Biochemist: The target is an antibiotic biosynthesis monooxygenase from Actinomycetes: MISVLVGSSVAAENLEEVITVYEVLVAATLKEPGCVSYELLQLRDDRCELMLAERWLSQEHLDAHTRTDHFIEAMHKLETLEIAAPALIFNSAV

The starting antibody Fv, numbered sequentially along each chain, is: VH: EVQLVESGGGLVQPGGSLRLSCAASGFTISYKFMNWVRQAPGKGLEWVGEIVNAKEVETTHYAESVKGRFTISRDDSKNSLYLQMNSLKTEDTAVYYCARMSIFVNPDLSDEENAAPWGQGTTVTVSS VL: DIVMTQTPLSLSVTPGQPASISCKSSQSFPARFADLFLNWVLQKPGQSPQRLIYETSKRDSGVPDRFSGSGSGTDFTLKISRVEAEDVGVYYCMQLKKITTFGQGTKLEIK

Here is the predicted structure of the unmutated complex.
């Protein structure tokens, strides 16, 4: 079980477009084999601070995810709309 | 021991076809990121294509130089990867490798689980 | 396609001396996985390629600690602190962000 957290920051004028891109990405990703969960979170006190929370059965499922058309297209669209942090990747401790 | 073995190479005329096979042992190819890579004589490595995820969503991608002519397939029951090559050109002359690649590695897993093996290669010669 | 450009394409090194190979990509990688898409591969004479470095800087199992990878953005480097005879071969950088591409290769020889 692999967990992934990706934080990002968005200028207020881009927020609606970013959410729309993520809605498409999340819907497609939840259909992928080995996607346990995939959810975009907003910081309660700053809607422009986002966190993508992901869980995958294995690193191979995460490999396949990064090669999907919906992931590649979403990354292309988000490239100019958000500032994403490096992903934090976790094994379960408990 | 983790191993990939290619076969099916040979001499073929331009416009001909060949089918390459890659047999895996020591691991199962299901859900693995499997690739074909070629190397023309005296040249560097050139990616040919990939196949990921064998279940409901099987995704293939190809290098522009081979799109429409080459097809990658996988038979999980035989633990084998295939490359169907049609409309062959002299530029396709190369040693063809199959390889398991991975983007994400988990160092807490075994060497077998994290392995990224390449086969020994099979030679394709396209010549009149 | 992402073009990977290696320099130098050939180098000849006295045993025990350092070596450095540069790899430049035509595009930066998405920040979330930027380091994860860059690998180094070694093809020794008469052998198949083998993974040497994954995730820009992490040595694969069995790779000696004299090998180190570094880089960010579009610029990546493989260094060998003290070259040994067994290090001869062709070194390729490889990117996995989109369709996979290799650098042209750097042939390392012993002087």
């Amino acid at each position: 079980m692999i967990s992934v957290l990706v934080g990002s920051s968005v200028a207020a004028e881009n927020l609606e477009e970013v959410i729309t891109v993520y809605e498409v990405l999340v819907a497609a990703t939840l259909k992928e084999p080995g996607c346990v969960s995939y959810e975009l979170l907003q910081l309660r006190d700053d809607r422009c601070e986002l966190m993508l929370a992901e869980r995958w059965l294995s690193q191979e499922h995460l490999d396949a995810h990064t090669r999907t058309d919906h992931f590649i297209e979403a990354m292309h669209k988000l490239e100019t709309l958000e500032i994403a942090a490096p992903a934090l990747i976790f094994n379960s401790a408990v | 021991e983790v191993q990939l073995v290619e076969s099916g190479g040979g001499l073929v005329q331009p416009g001909g076809s060949l089918r390459l096979s890659c047999a895996a042992s020591g691991f199962t190819i299901s859900y693995k990121f499997m690739n074909w890579v070629r190397q023309a004589p005296g040249k560097g490595l050139e990616w040919v294509g990939e196949i990921v995820n064998a279940k409901e969503v099987e995704t293939t991608h190809y290098a522009e130089s081979v799109k429409g002519r080459f097809t990658i397939s996988r038979d999980d029951s035989k633990n084998s990867l295939y490359l169907q090559m049609n409309s062959l050109k002299t530029e396709d002359t190369a040693v063809y490798y199959c390889a398991r690649m991975s983007i994400f590695v988990n160092p807490d897993l075994s060497d077998e689980e994290n392995a990224a093996p390449w086969g020994q290669g099979t030679t394709v010669t396209v010549s009149s | 396609d992402i073009v990977m450009t290696q320099t130098p394409l050939s180098l000849s090194v006295t045993p025990g001396q350092p070596a450095s190979i540069s790899c430049k990509s035509s595009q930066s990688f998405p920040a979330r996985f930027a380091d994860l898409f860059l690998n180094w591969v070694l093809q020794k004479p008469g052998q198949s390629p083998q993974r040497l470095i994954y995730e820009t800087s992490k040595r694969d199992s069995g790779v000696p600690d004299r090998f180190s990878g570094s880089g960010s953005g579009t610029d990546f480097t493989l260094k060998i602190s003290r070259v040994e005879a067994e290090d001869v071969g062709v070194y390729y950088c490889m990117q996995l962000k989109k369709i996979t591409t290799f650098g042209q290769g750097t042939k390392l020889e012993i002087k």

Structural biologist: All structures and binding outcomes here are computed predictions, not experimental measurements.

Biochemist: What does light R32L do to binding?

Structural biologist: Decline, and a large one is predicted. Light Arg32 forms a salt bridge with target Glu82, hydrogen-bonds to Tyr22, pairs backbones with Ala87 and rests against Val6 and Met75. Leucine cannot supply those polar side-chain bonds, a plausible cause, though the variant cannot be placed reliably.

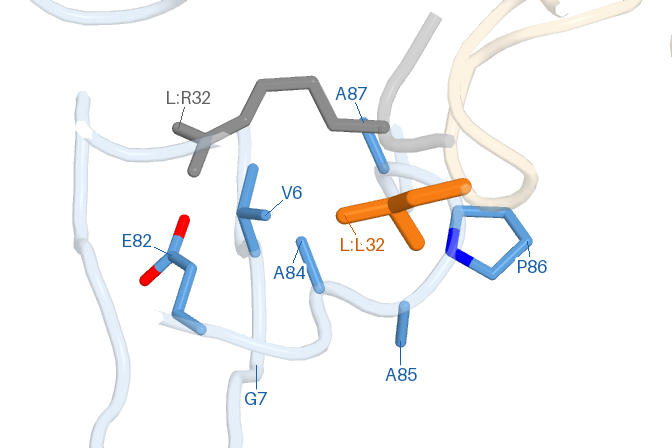
Light R32L overlaid on the earlier pose near target Val6, Glu82 and Ala87, with the old side chain gray, the new orange and target residues blue. In every panel, a dashed line is a polar contact in that particular model; a bond that most other predictions lack is treated as absent in the text.

Biochemist: Is binding stronger or weaker with light R32Y?

Structural biologist: Weaker, by prediction. Tyrosine can hydrogen-bond but lacks the positive charge that suits target Glu82. Its own contacts are uncertain, so that explanation is tentative.

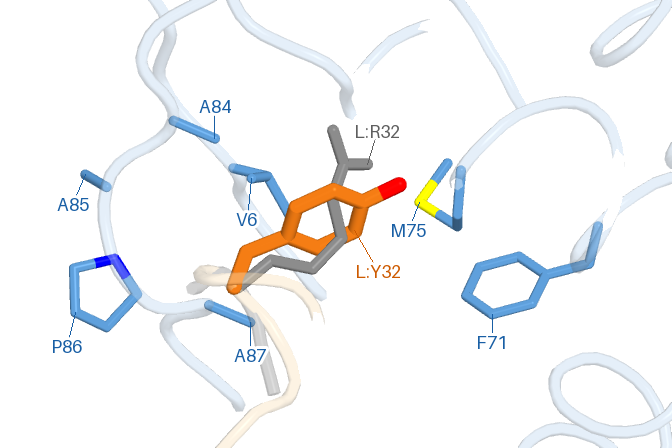
Light R32Y beside target Val6, Phe71, Met75 and Ala87.

Biochemist: How would binding shift with heavy A54L?

Structural biologist: It is predicted to strengthen greatly. Heavy Ala54, in CDR-H2, has no consistent contact, whereas leucine reaches target His61, probably burying more surface. Elsewhere, heavy Phe33 gains target Asp63 and Ala64, and light Arg32 gains target Phe71. Heavy Val52 loses target Ala64 and Arg67, and heavy Phe104 loses its backbone hydrogen bond to target Asp63. This variant becomes the working design.

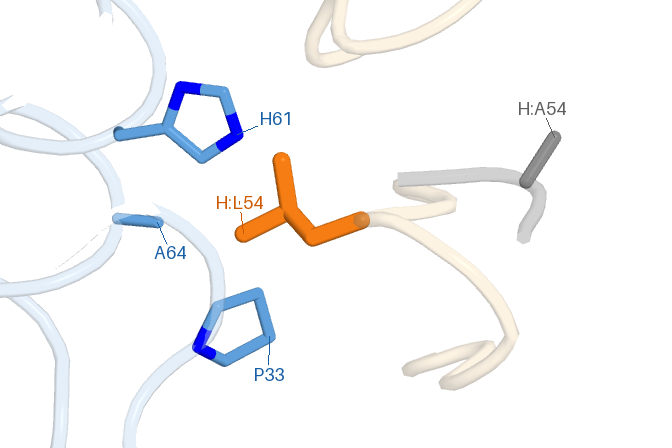
Heavy A54L near target Pro33, His61 and Ala64, with the old binder overlaid on the new pose.

Biochemist: What happens if we go with light F33R?

Structural biologist: Predicted binding gets much weaker. Light Phe33 nestles against target Thr66, Phe71 and Ala87, and the arginine variant has no dependable pose. That largely nonpolar patch probably accommodates a ring far better than a charge.

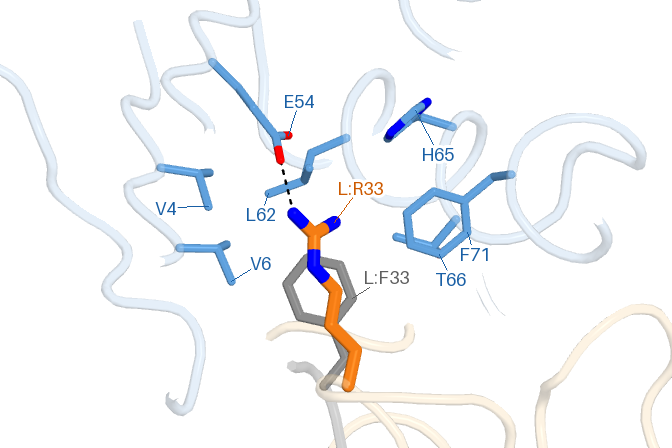
Light F33R among target Leu62, His65, Thr66 and Phe71.

Biochemist: Give me a verdict on the effect of heavy K32N.

Structural biologist: Decline, according to the prediction. Both lysine and asparagine at this CDR-H1 position only graze target Glu60, so contacts explain little. Losing a positive charge near that acid may matter.

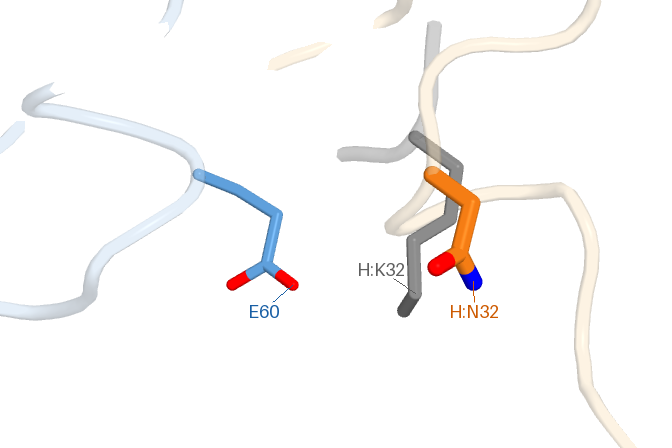
Heavy K32N beside target Glu60.

Biochemist: Stronger or weaker with heavy Y31G?

Structural biologist: Stronger in the model, and the mutation joins the working design. Tyrosine and glycine alike make only marginal contact with target Glu60, which leaves the gain unexplained.

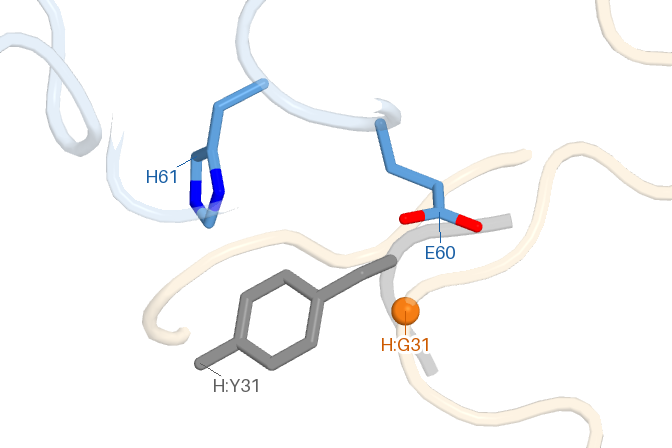
Heavy Y31G near target Glu60 and His61.

Biochemist: How would binding respond to heavy K32Y?

Structural biologist: It is expected to weaken. Heavy Lys32 now lies against target Glu60. Tyrosine does too, but the salt bridge from heavy Arg100 to that glutamate disappears. Together with the asparagine trial, this suggests that Glu60 favors positive neighbors.

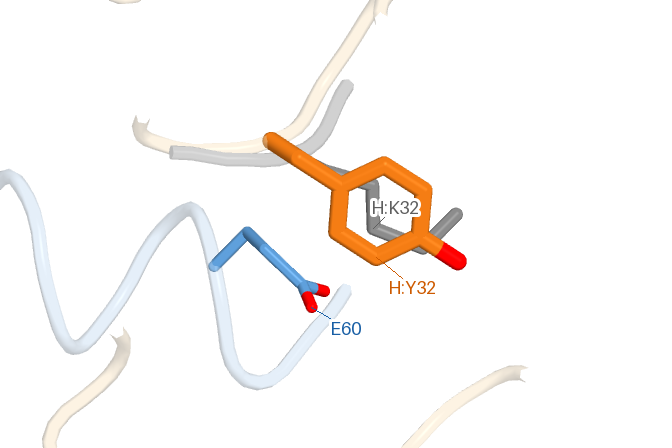
Heavy K32Y beside target Glu60.

Biochemist: What happens with heavy F33K?

Structural biologist: Computed binding falls sharply. Heavy Phe33 spans Asp63, Ala64 and Arg67 on a target helix, while the lysine variant cannot be positioned with confidence. Lysine lacks the broad ring face and might repel Arg67.

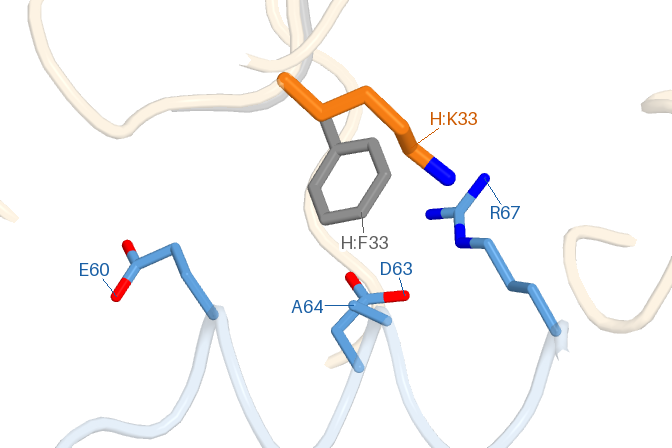
Heavy F33K overlaid on the earlier pose, with target Glu60, Asp63, Ala64 and Arg67.

Biochemist: A verdict on heavy K55I?

Structural biologist: Decline is the prediction. Heavy Lys55 touches target Pro33 and Leu57, both in loops. Isoleucine keeps Pro33 but trades Leu57 for His61, apparently a poor exchange when it brings only nonpolar contact.

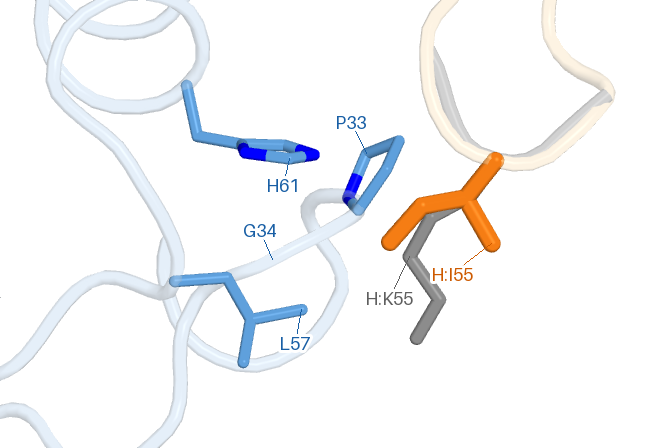
Heavy K55I with target Pro33, Gly34, Leu57 and His61.

Biochemist: And heavy K55D: stronger or weaker?

Structural biologist: Stronger, as modelled, so the working design takes it on. Like isoleucine, aspartate keeps target Pro33 and trades Leu57 for His61, but it also hydrogen-bonds to His61 and the Gly34 backbone. Those bonds probably make the difference, since both mutations remove the lysine.

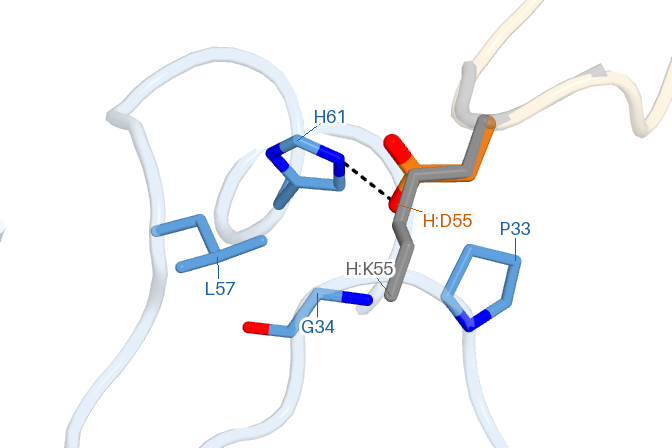
Heavy K55D with target Pro33, Gly34, Leu57 and His61.

Biochemist: How would binding shift with heavy L109Y?

Structural biologist: It is predicted to stay about level. Heavy Leu109, in CDR-H3, just brushes target Gln59. Tyrosine makes fuller contact without evident benefit, so leucine stays.

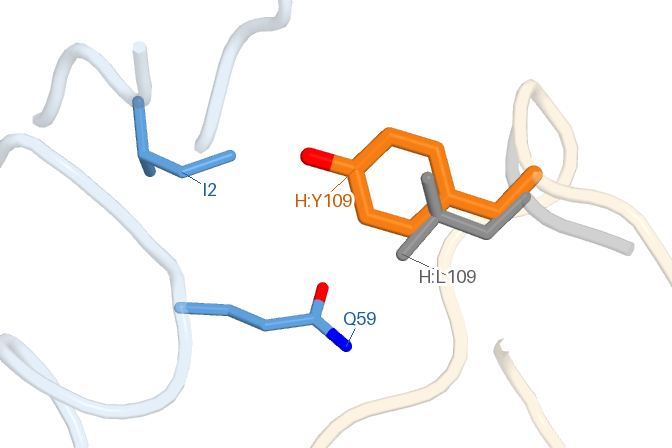
Heavy L109Y near target Ile2 and Gln59.

Biochemist: What if we go with heavy D108F?

Structural biologist: Predicted binding is roughly unchanged. Heavy Asp108 both touches and hydrogen-bonds to target Asn91, while phenylalanine only touches it. Either the bond is worth little or the ring compensates. Aspartate is retained.

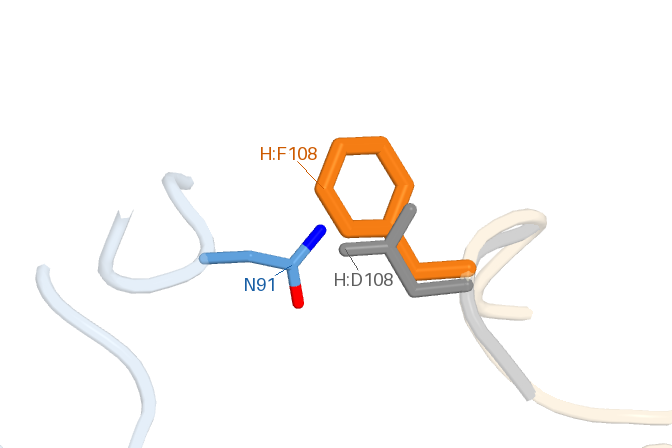
Heavy D108F beside target Asn91.

Biochemist: What is the effect of heavy F104W?

Structural biologist: None to speak of is predicted. Heavy Phe104 sits against target Gln59, Leu62, Asp63 and Ile89. Tryptophan keeps the first two and adds backbone and side-chain hydrogen bonds to Gln59. Heavy Phe33 gains target Glu60, but packing is lost between heavy Asp55 and target His61, and between light Lys98 and target Ile72. The changes seem to cancel, and phenylalanine remains.

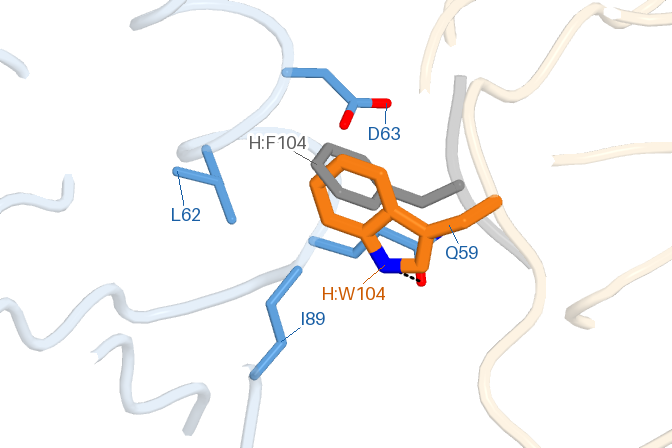
Heavy F104W among target Gln59, Leu62, Asp63 and Ile89.

Biochemist: Stronger or weaker with light L36H?

Structural biologist: Stronger, the prediction says, and it enters the working design. Leucine and histidine both scarcely reach target Ile89, so the benefit may be indirect. Heavy Ile103 now meets target Thr66, light Phe33 meets target Leu62, and heavy Phe104 gains a backbone hydrogen bond to target Gln59.

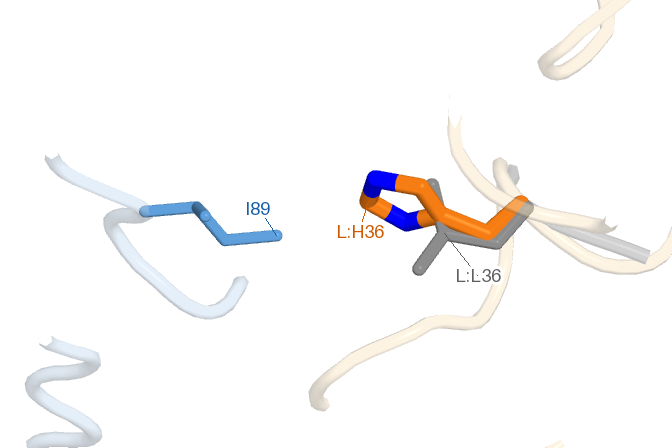
Light L36H beside target Ile89.

Biochemist: How would binding shift with light R32W?

Structural biologist: It is expected to weaken. Tryptophan preserves arginine's contacts with target Val6, Phe71, Met75 and Ala87, and adds Leu25 and Leu52. However, the Tyr22 hydrogen bond gives way to packing, and the Glu82 salt bridge to a hydrogen bond. Light Phe33 gains target Ile89, while heavy Val57 loses target Pro33. Extra nonpolar contact apparently cannot replace arginine's charge and polar bonds, consistent with the leucine and tyrosine trials.

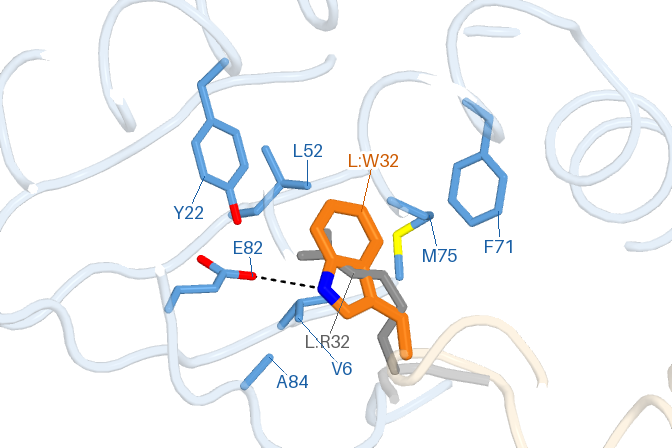
Light R32W among target Val6, Tyr22, Leu52, Phe71, Met75 and Glu82.

Biochemist: Which design ranks highest overall?

Structural biologist: The one carrying heavy Y31G/A54L/K55D and light L36H. Its predicted binding is far better than the starting design's, and its interface is modelled with confidence. Its sequence is: VH: EVQLVESGGGLVQPGGSLRLSCAASGFTISGKFMNWVRQAPGKGLEWVGEIVNLDEVETTHYAESVKGRFTISRDDSKNSLYLQMNSLKTEDTAVYYCARMSIFVNPDLSDEENAAPWGQGTTVTVSS VL: DIVMTQTPLSLSVTPGQPASISCKSSQSFPARFADHFLNWVLQKPGQSPQRLIYETSKRDSGVPDRFSGSGSGTDFTLKISRVEAEDVGVYYCMQLKKITTFGQGTKLEIK

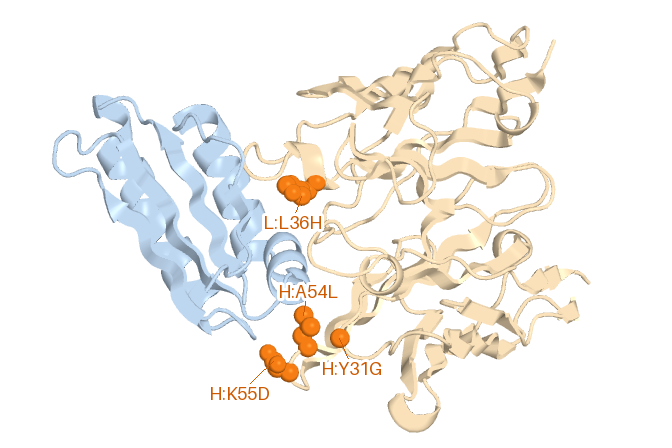
The whole final complex, with the target pale blue, the binder pale orange and side chains that differ from the start as orange spheres.

Biochemist: So what does this target want from a binder?

Structural biologist: The predictions favor three anchors. Light Arg32 supplies a long, positive side chain that reaches target Glu82 and Tyr22. Light Phe33 sets an aromatic ring against target Leu62, Thr66, Phe71 and Ala87, and heavy Phe33 lays another along the target helix from Glu60 to Arg67.

Around them, the predictions favor leucine at heavy 54 against target His61, a hydrogen-bond acceptor like aspartate at heavy 55 for target Gly34 and His61, and lysine at heavy 32 near target Glu60. Glycine at heavy 31 and histidine at light 36 also help, for less clear reasons. Heavy Glu50 and Arg100 form modelled salt bridges with target Arg67 and Glu60, respectively, though no trial varies them.

The larger aromatics tried at heavy 104, 108 and 109 bring no predicted gain. The changes to avoid, on these predictions, are neutral replacements at position 32 of either chain, positive charges in place of either Phe33, and isoleucine at heavy 55.